# Nanobody mutations against a macrophage mannose receptor 1-like protein

The target, macrophage mannose receptor 1-like from Diabrotica virgifera virgifera: TIEAPTPLRGLRGFDKEKDTIVFEDTIYYIGYAWEGNWLQAMFHCKSLDMDLLSIESKEENDFLSRKLKELLQGREYNFYTSGTRLPYNKWIWMSTGRPVTFTNWKPNEPNNYMDNDETCIEVQYRYETGLRWNDENRETSDNVICEAKITKDCELNSYNNV

The starting nanobody, numbered sequentially along its chain: EVQLLESGGGLVQPGGSLRLSCAASGRTFSNAPLAWFRQAPGKERELVSEITWNGNTKYADSVKGRFTISRDNSKNTLYLQMNSLKPEDTAVYYCNAFANELVFVANYWGQGTLVTVSS

All structures and binding effects here are computed predictions, not measurements.

## F98N and L102Y

In the nanobody's CDR3, F98 packs against target Y32, L71 and L72, and L102 against target Y29 and L48. What do F98N and L102Y do together?

Result: Predicted binding is essentially unchanged, so the starting design remains the incumbent, the best so far. N98 holds on to target Y32 but loses the leucines. Y102 trades target Y29 for P5, L8 and M50 and hydrogen-bonds to the L48 backbone. The two changes may offset each other.

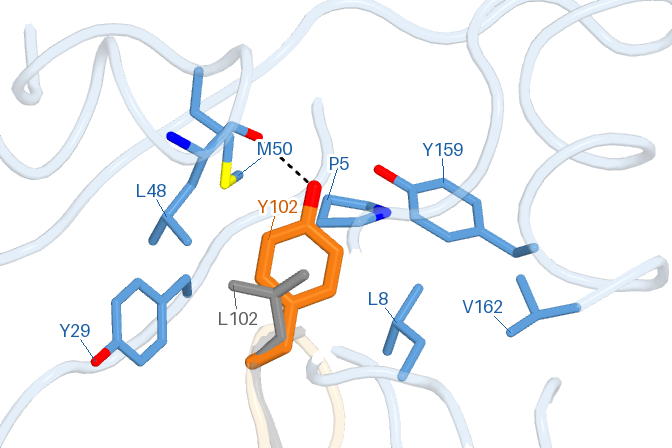
L102Y near target P5, L8, Y29, L48 and M50, with the old side chain gray, the new one orange and target residues blue. Each close-up shows one of several predicted models, with close polar atoms joined by dashes; the text follows the consensus of the predictions, so the two can differ.

## E50I

E50, in CDR2, forms a salt bridge with target R75. How does E50I fare?

Result: It is a far poorer predicted binder and is dropped. The model cannot place it reliably, probably because isoleucine leaves the arginine's positive charge without a partner.

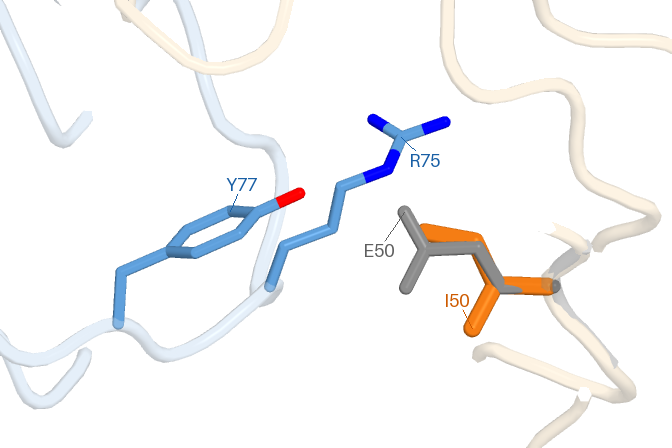
E50I overlaid on the incumbent's pose, beside target R75 and Y77.

## N100Y

N100, in CDR3, rests against target Y32 and hydrogen-bonds to it through its backbone. What happens with N100Y?

Result: The prediction hardly moves, and the incumbent stays. Y100 still touches target Y32, but neither it nor binder F98 keeps a backbone bond there. Binder W53 leaves target A33, while binder A99 gains target F14. The larger ring seems to reshuffle contacts without net benefit.

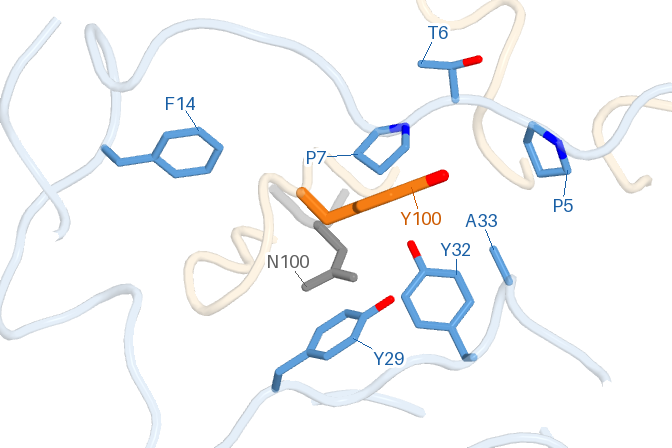
N100Y with target Y29, Y32 and A33 among the surrounding residues.

## F98K and N100T

Binder F98 and N100 both pack against target Y32 and bond to it through their backbones. What follows from pairing F98K with N100T?

Result: The pair is expected to hurt and is discarded. No dependable pose emerges. A lysine charge may sit badly beside target L71, L72 and R75, though the threonine could also be responsible.

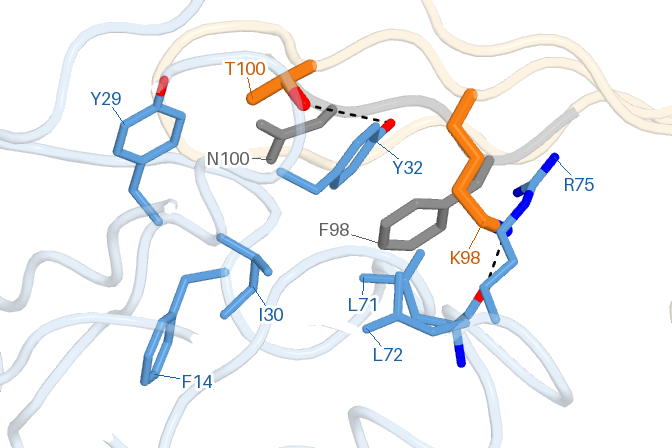
F98K and N100T near target Y32, L71, L72 and R75.

## A99L

A99, in CDR3, only grazes target F14 and Y32. What does A99L change?

Result: Predicted binding stays about level, and the mutation is not kept. L99 merely brushes target Y32, so its extra bulk apparently finds nothing to fill.

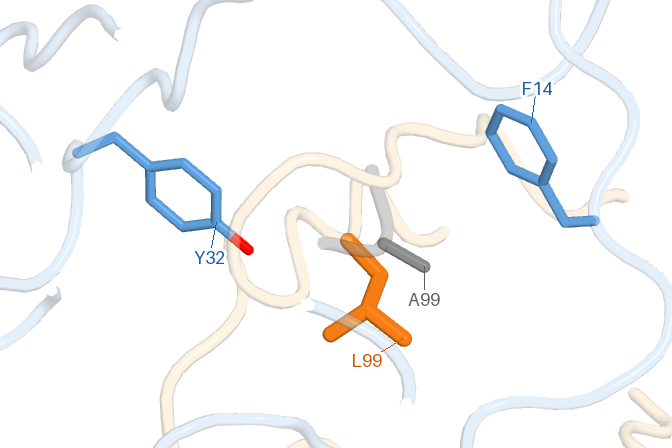
A99L beside target F14 and Y32.

## F104L

F104, in CDR3, lies against target L11, F14, K16, D19 and T20. How does F104L compare?

Result: This is a predicted gain, and the variant becomes the incumbent. L104 retains target L11, F14 and D19 and exchanges K16 and T20 for L8, while binder E101 loses target F14. A smaller, more flexible hydrophobic side chain may fit this patch more easily than a ring.

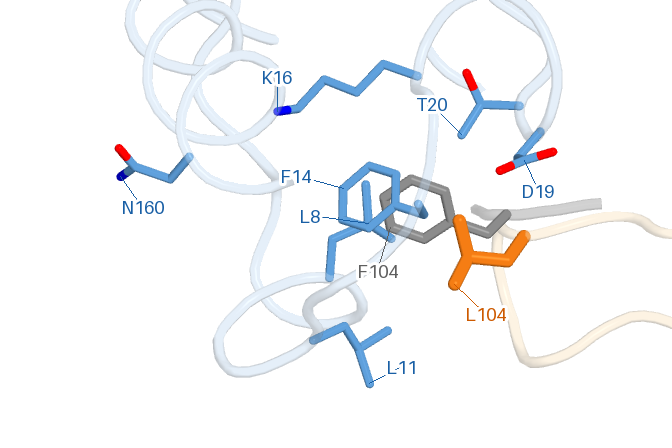
F104L among target L8, L11, F14, K16, D19 and T20.

## L102G

In the incumbent, binder L102 packs against target P7, Y29 and L48. What is the effect of L102G?

Result: The variant is a poorer predicted binder and is set aside. G102 scarcely reaches target Y29, and the nanobody shifts, bringing its L104 onto target T20 and its V105 onto I30. Lost hydrophobic packing and a floppier loop are plausible causes.

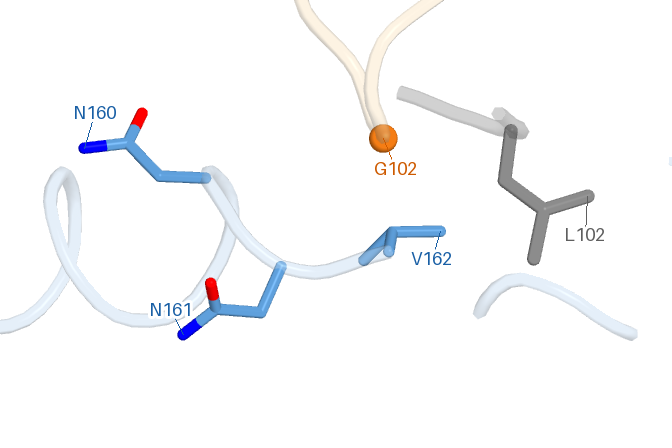
L102G near target N160, N161 and V162, with the incumbent overlaid on the variant's pose.

## N31E and P33K

In CDR1, N31 lightly touches target Y32 and A33, while P33 packs against target Y32 and R75. What do N31E and P33K do together?

Result: They bring a large predicted loss, and the incumbent stands. The binding pose is uncertain. K33 might repel target R75, but its effect cannot be separated from that of E31.

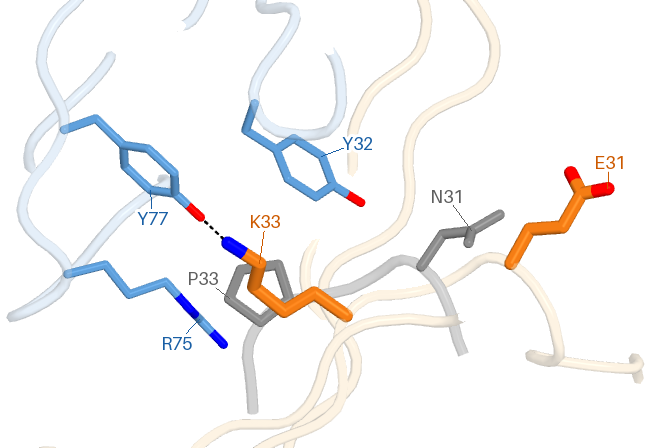
N31E and P33K near target Y32, R75 and Y77.

## L102I

Binder L102 contacts target P7, Y29 and L48. How does its isomer fare in L102I?

Result: The swap is expected to hurt, so leucine stays. I102 keeps target P7 and Y29 but misses L48. Glycine also misses L48, whereas leucine and tyrosine reach it, suggesting that reach matters in this pose as well as hydrophobicity.

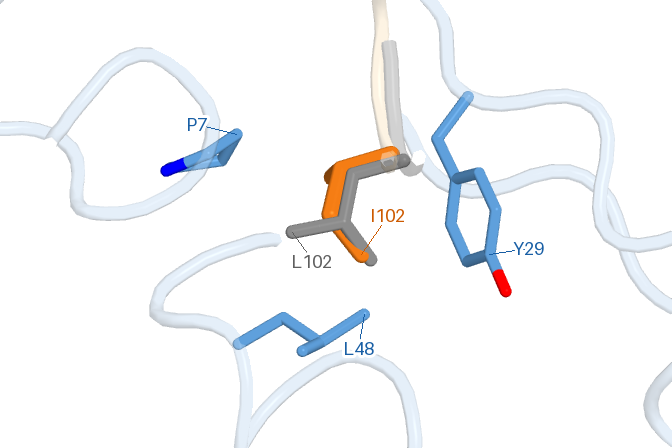
L102I beside target P7, Y29 and L48.

## A32Y and P33N

Binder A32, in CDR1, makes only slight contact with target Y32, and binder P33 rests on target Y32 and R75. What comes of A32Y with P33N?

Result: This much poorer predicted binder is dropped. Its placement is unreliable. A tyrosine may crowd the loop, or losing proline may loosen it; this variant cannot tell which.

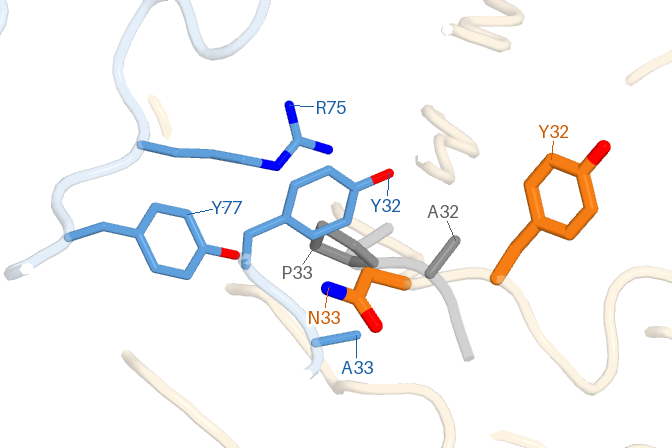
A32Y and P33N near target Y32, A33, R75 and Y77.

## N96V

N96, at the base of CDR3, hydrogen-bonds to target R75. What does N96V do?

Result: It is expected to hurt badly and is not adopted. No trustworthy pose is found. Valine's side chain cannot accept a hydrogen bond, which likely deprives the arginine of an important partner.

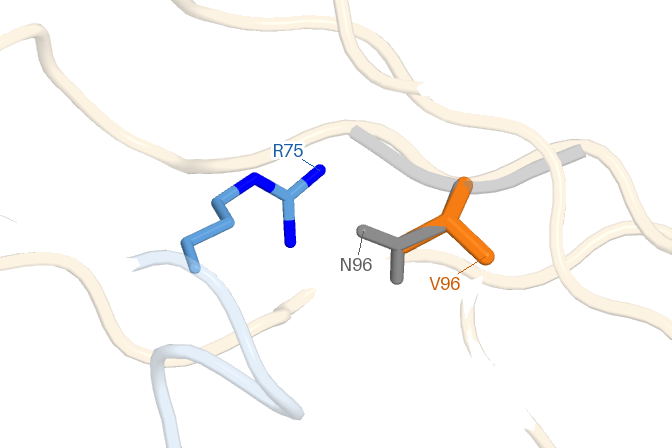
N96V overlaid on the incumbent's pose, beside target R75.

## N96Q

Binder N96 meets target R75 with its side-chain amide. What happens when N96Q lengthens that side chain by one carbon?

Result: The predicted loss is large, and asparagine stays. The pose is again uncertain. Taken with valine, this suggests that the site needs a hydrogen-bonding group at just the right distance.

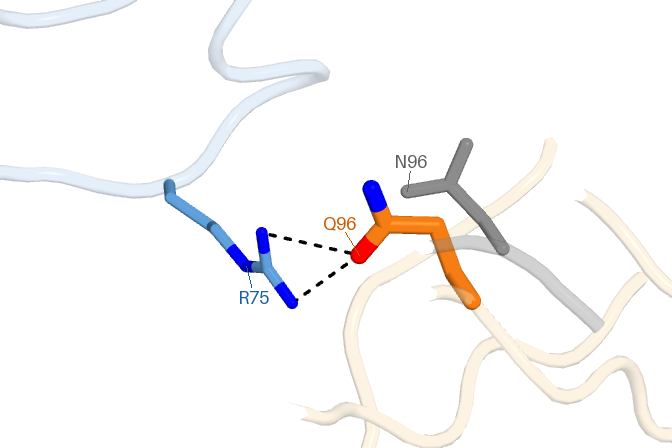
N96Q beside target R75.

## F98L

Binder F98 packs against target Y32, L71 and L72, with a backbone bond to Y32. How does F98L compare?

Result: It is a better predicted binder and takes over as incumbent, retaining F104L. L98 packs against target Y32, L71 and R75, giving up L72 and the backbone bond. Binder E50 gains a hydrogen bond to target Y77. Leucine may preserve hydrophobic packing while letting the neighbouring polar groups settle closer.

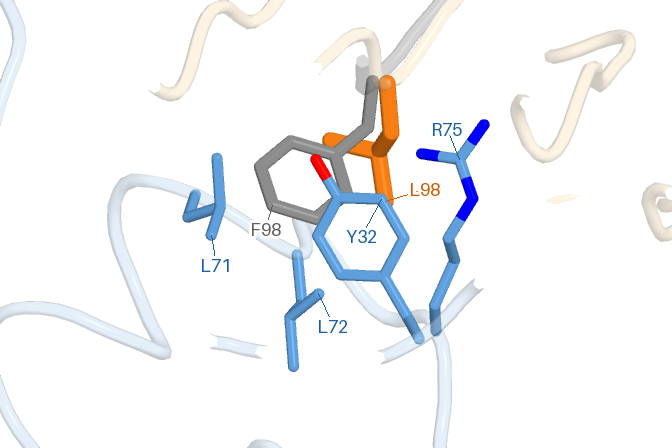
F98L among target Y32, L71, L72 and R75.

## P33N and N100H

Binder P33 and N100 both touch target Y32, and N100 now hydrogen-bonds to the backbone of target I30. What follows from P33N with N100H?

Result: The pair is expected to help, and both mutations join the incumbent. N33 keeps target Y32 and adds hydrogen bonds to Y77 and, through its own backbone, R75. H100 packs on target Y32 and exchanges the I30 bond for a backbone bond to Y32. Binder N31 and W53 also bond to target Y32, and binder E50 packs on Y77. Meanwhile binder L102 leaves target Y29 and L48, and binder V103 leaves I27.

The richer polar network probably outweighs that lost packing, though neither mutation can be credited alone. Since P33N is tolerated here, suspicion for the earlier loss falls on A32Y or that combination.

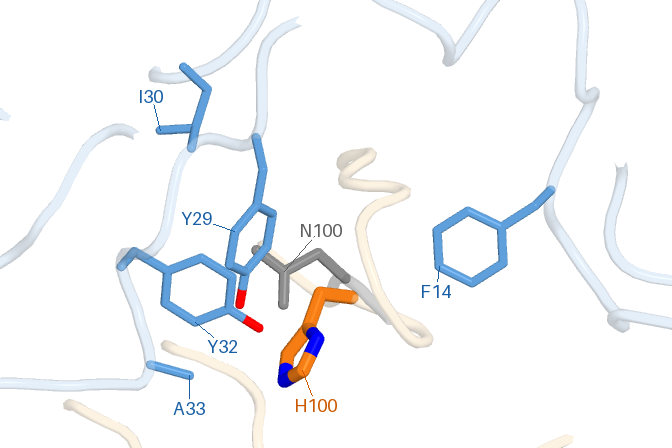
N100H near target Y29, I30, Y32 and A33.

## A32I and N107F

Binder A32 only brushes target Y32, while N107, in CDR3, hydrogen-bonds to the backbone of target L71. What do A32I and N107F do together?

Result: They give a large predicted loss, leaving the incumbent in place. I32 makes no consistent target contact, and F107 replaces the hydrogen bond with packing on target L71 and Q73. Binder W53 loses packing on target Y32, and V105 on Y29 and I30, although binder residues 99, 100 and 102 gain contacts. Either the missing bond or crowding in CDR1 could be responsible.

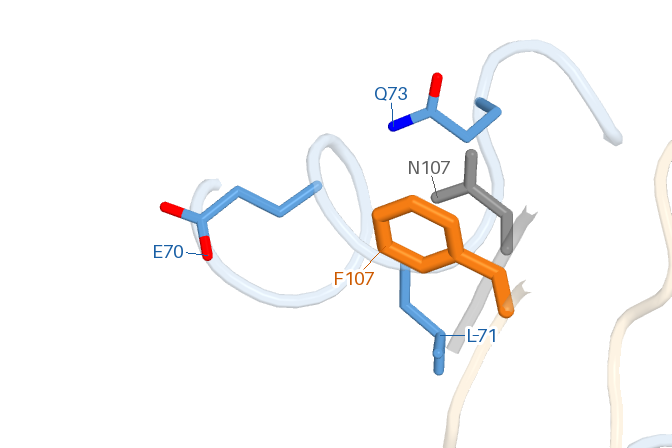
N107F beside target E70, L71 and Q73.

## The final design

The best design overall carries P33N, F98L, N100H and F104L. It is a far better predicted binder than the start, with a confidently modelled interface.

Its sequence: EVQLLESGGGLVQPGGSLRLSCAASGRTFSNANLAWFRQAPGKERELVSEITWNGNTKYADSVKGRFTISRDNSKNTLYLQMNSLKPEDTAVYYCNALAHELVLVANYWGQGTLVTVSS

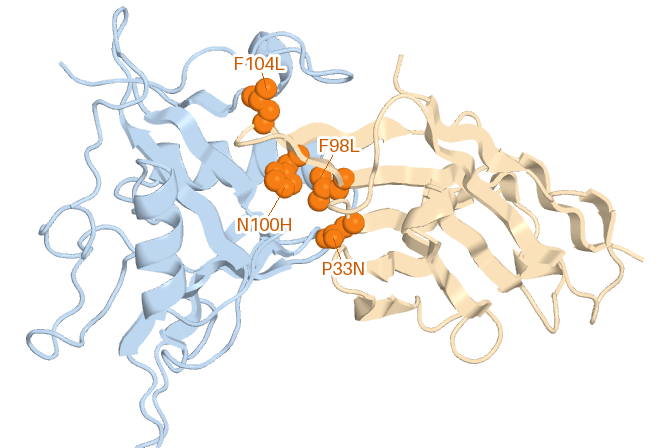
The final complex, with the target pale blue, the nanobody pale orange and the mutated side chains as orange spheres.

## What does this target want from a binder?

The predictions favor precise polar partners for target R75: an acidic glutamate at binder position 50 and a short amide, asparagine, at 96. Around target Y32 and Y77, they favor N33 with H100, supported by binder N31 and W53.

In CDR3, they favor leucine over phenylalanine at 98, against target Y32 and L71, and at 104, against target F14. Leucine also beats glycine and isoleucine at 102, although its contacts fade in the final design. Extra bulk at 99 brings no predicted benefit.

The clearest things to avoid are the hydrophobic swaps at 50 and 96 and a longer amide at 96. With less certainty, because the evidence comes from paired mutations, the predictions favor keeping binder position 32 small, keeping lysine out of 33 and 98, and preserving the hydrogen bond from binder N107 to the backbone of target L71.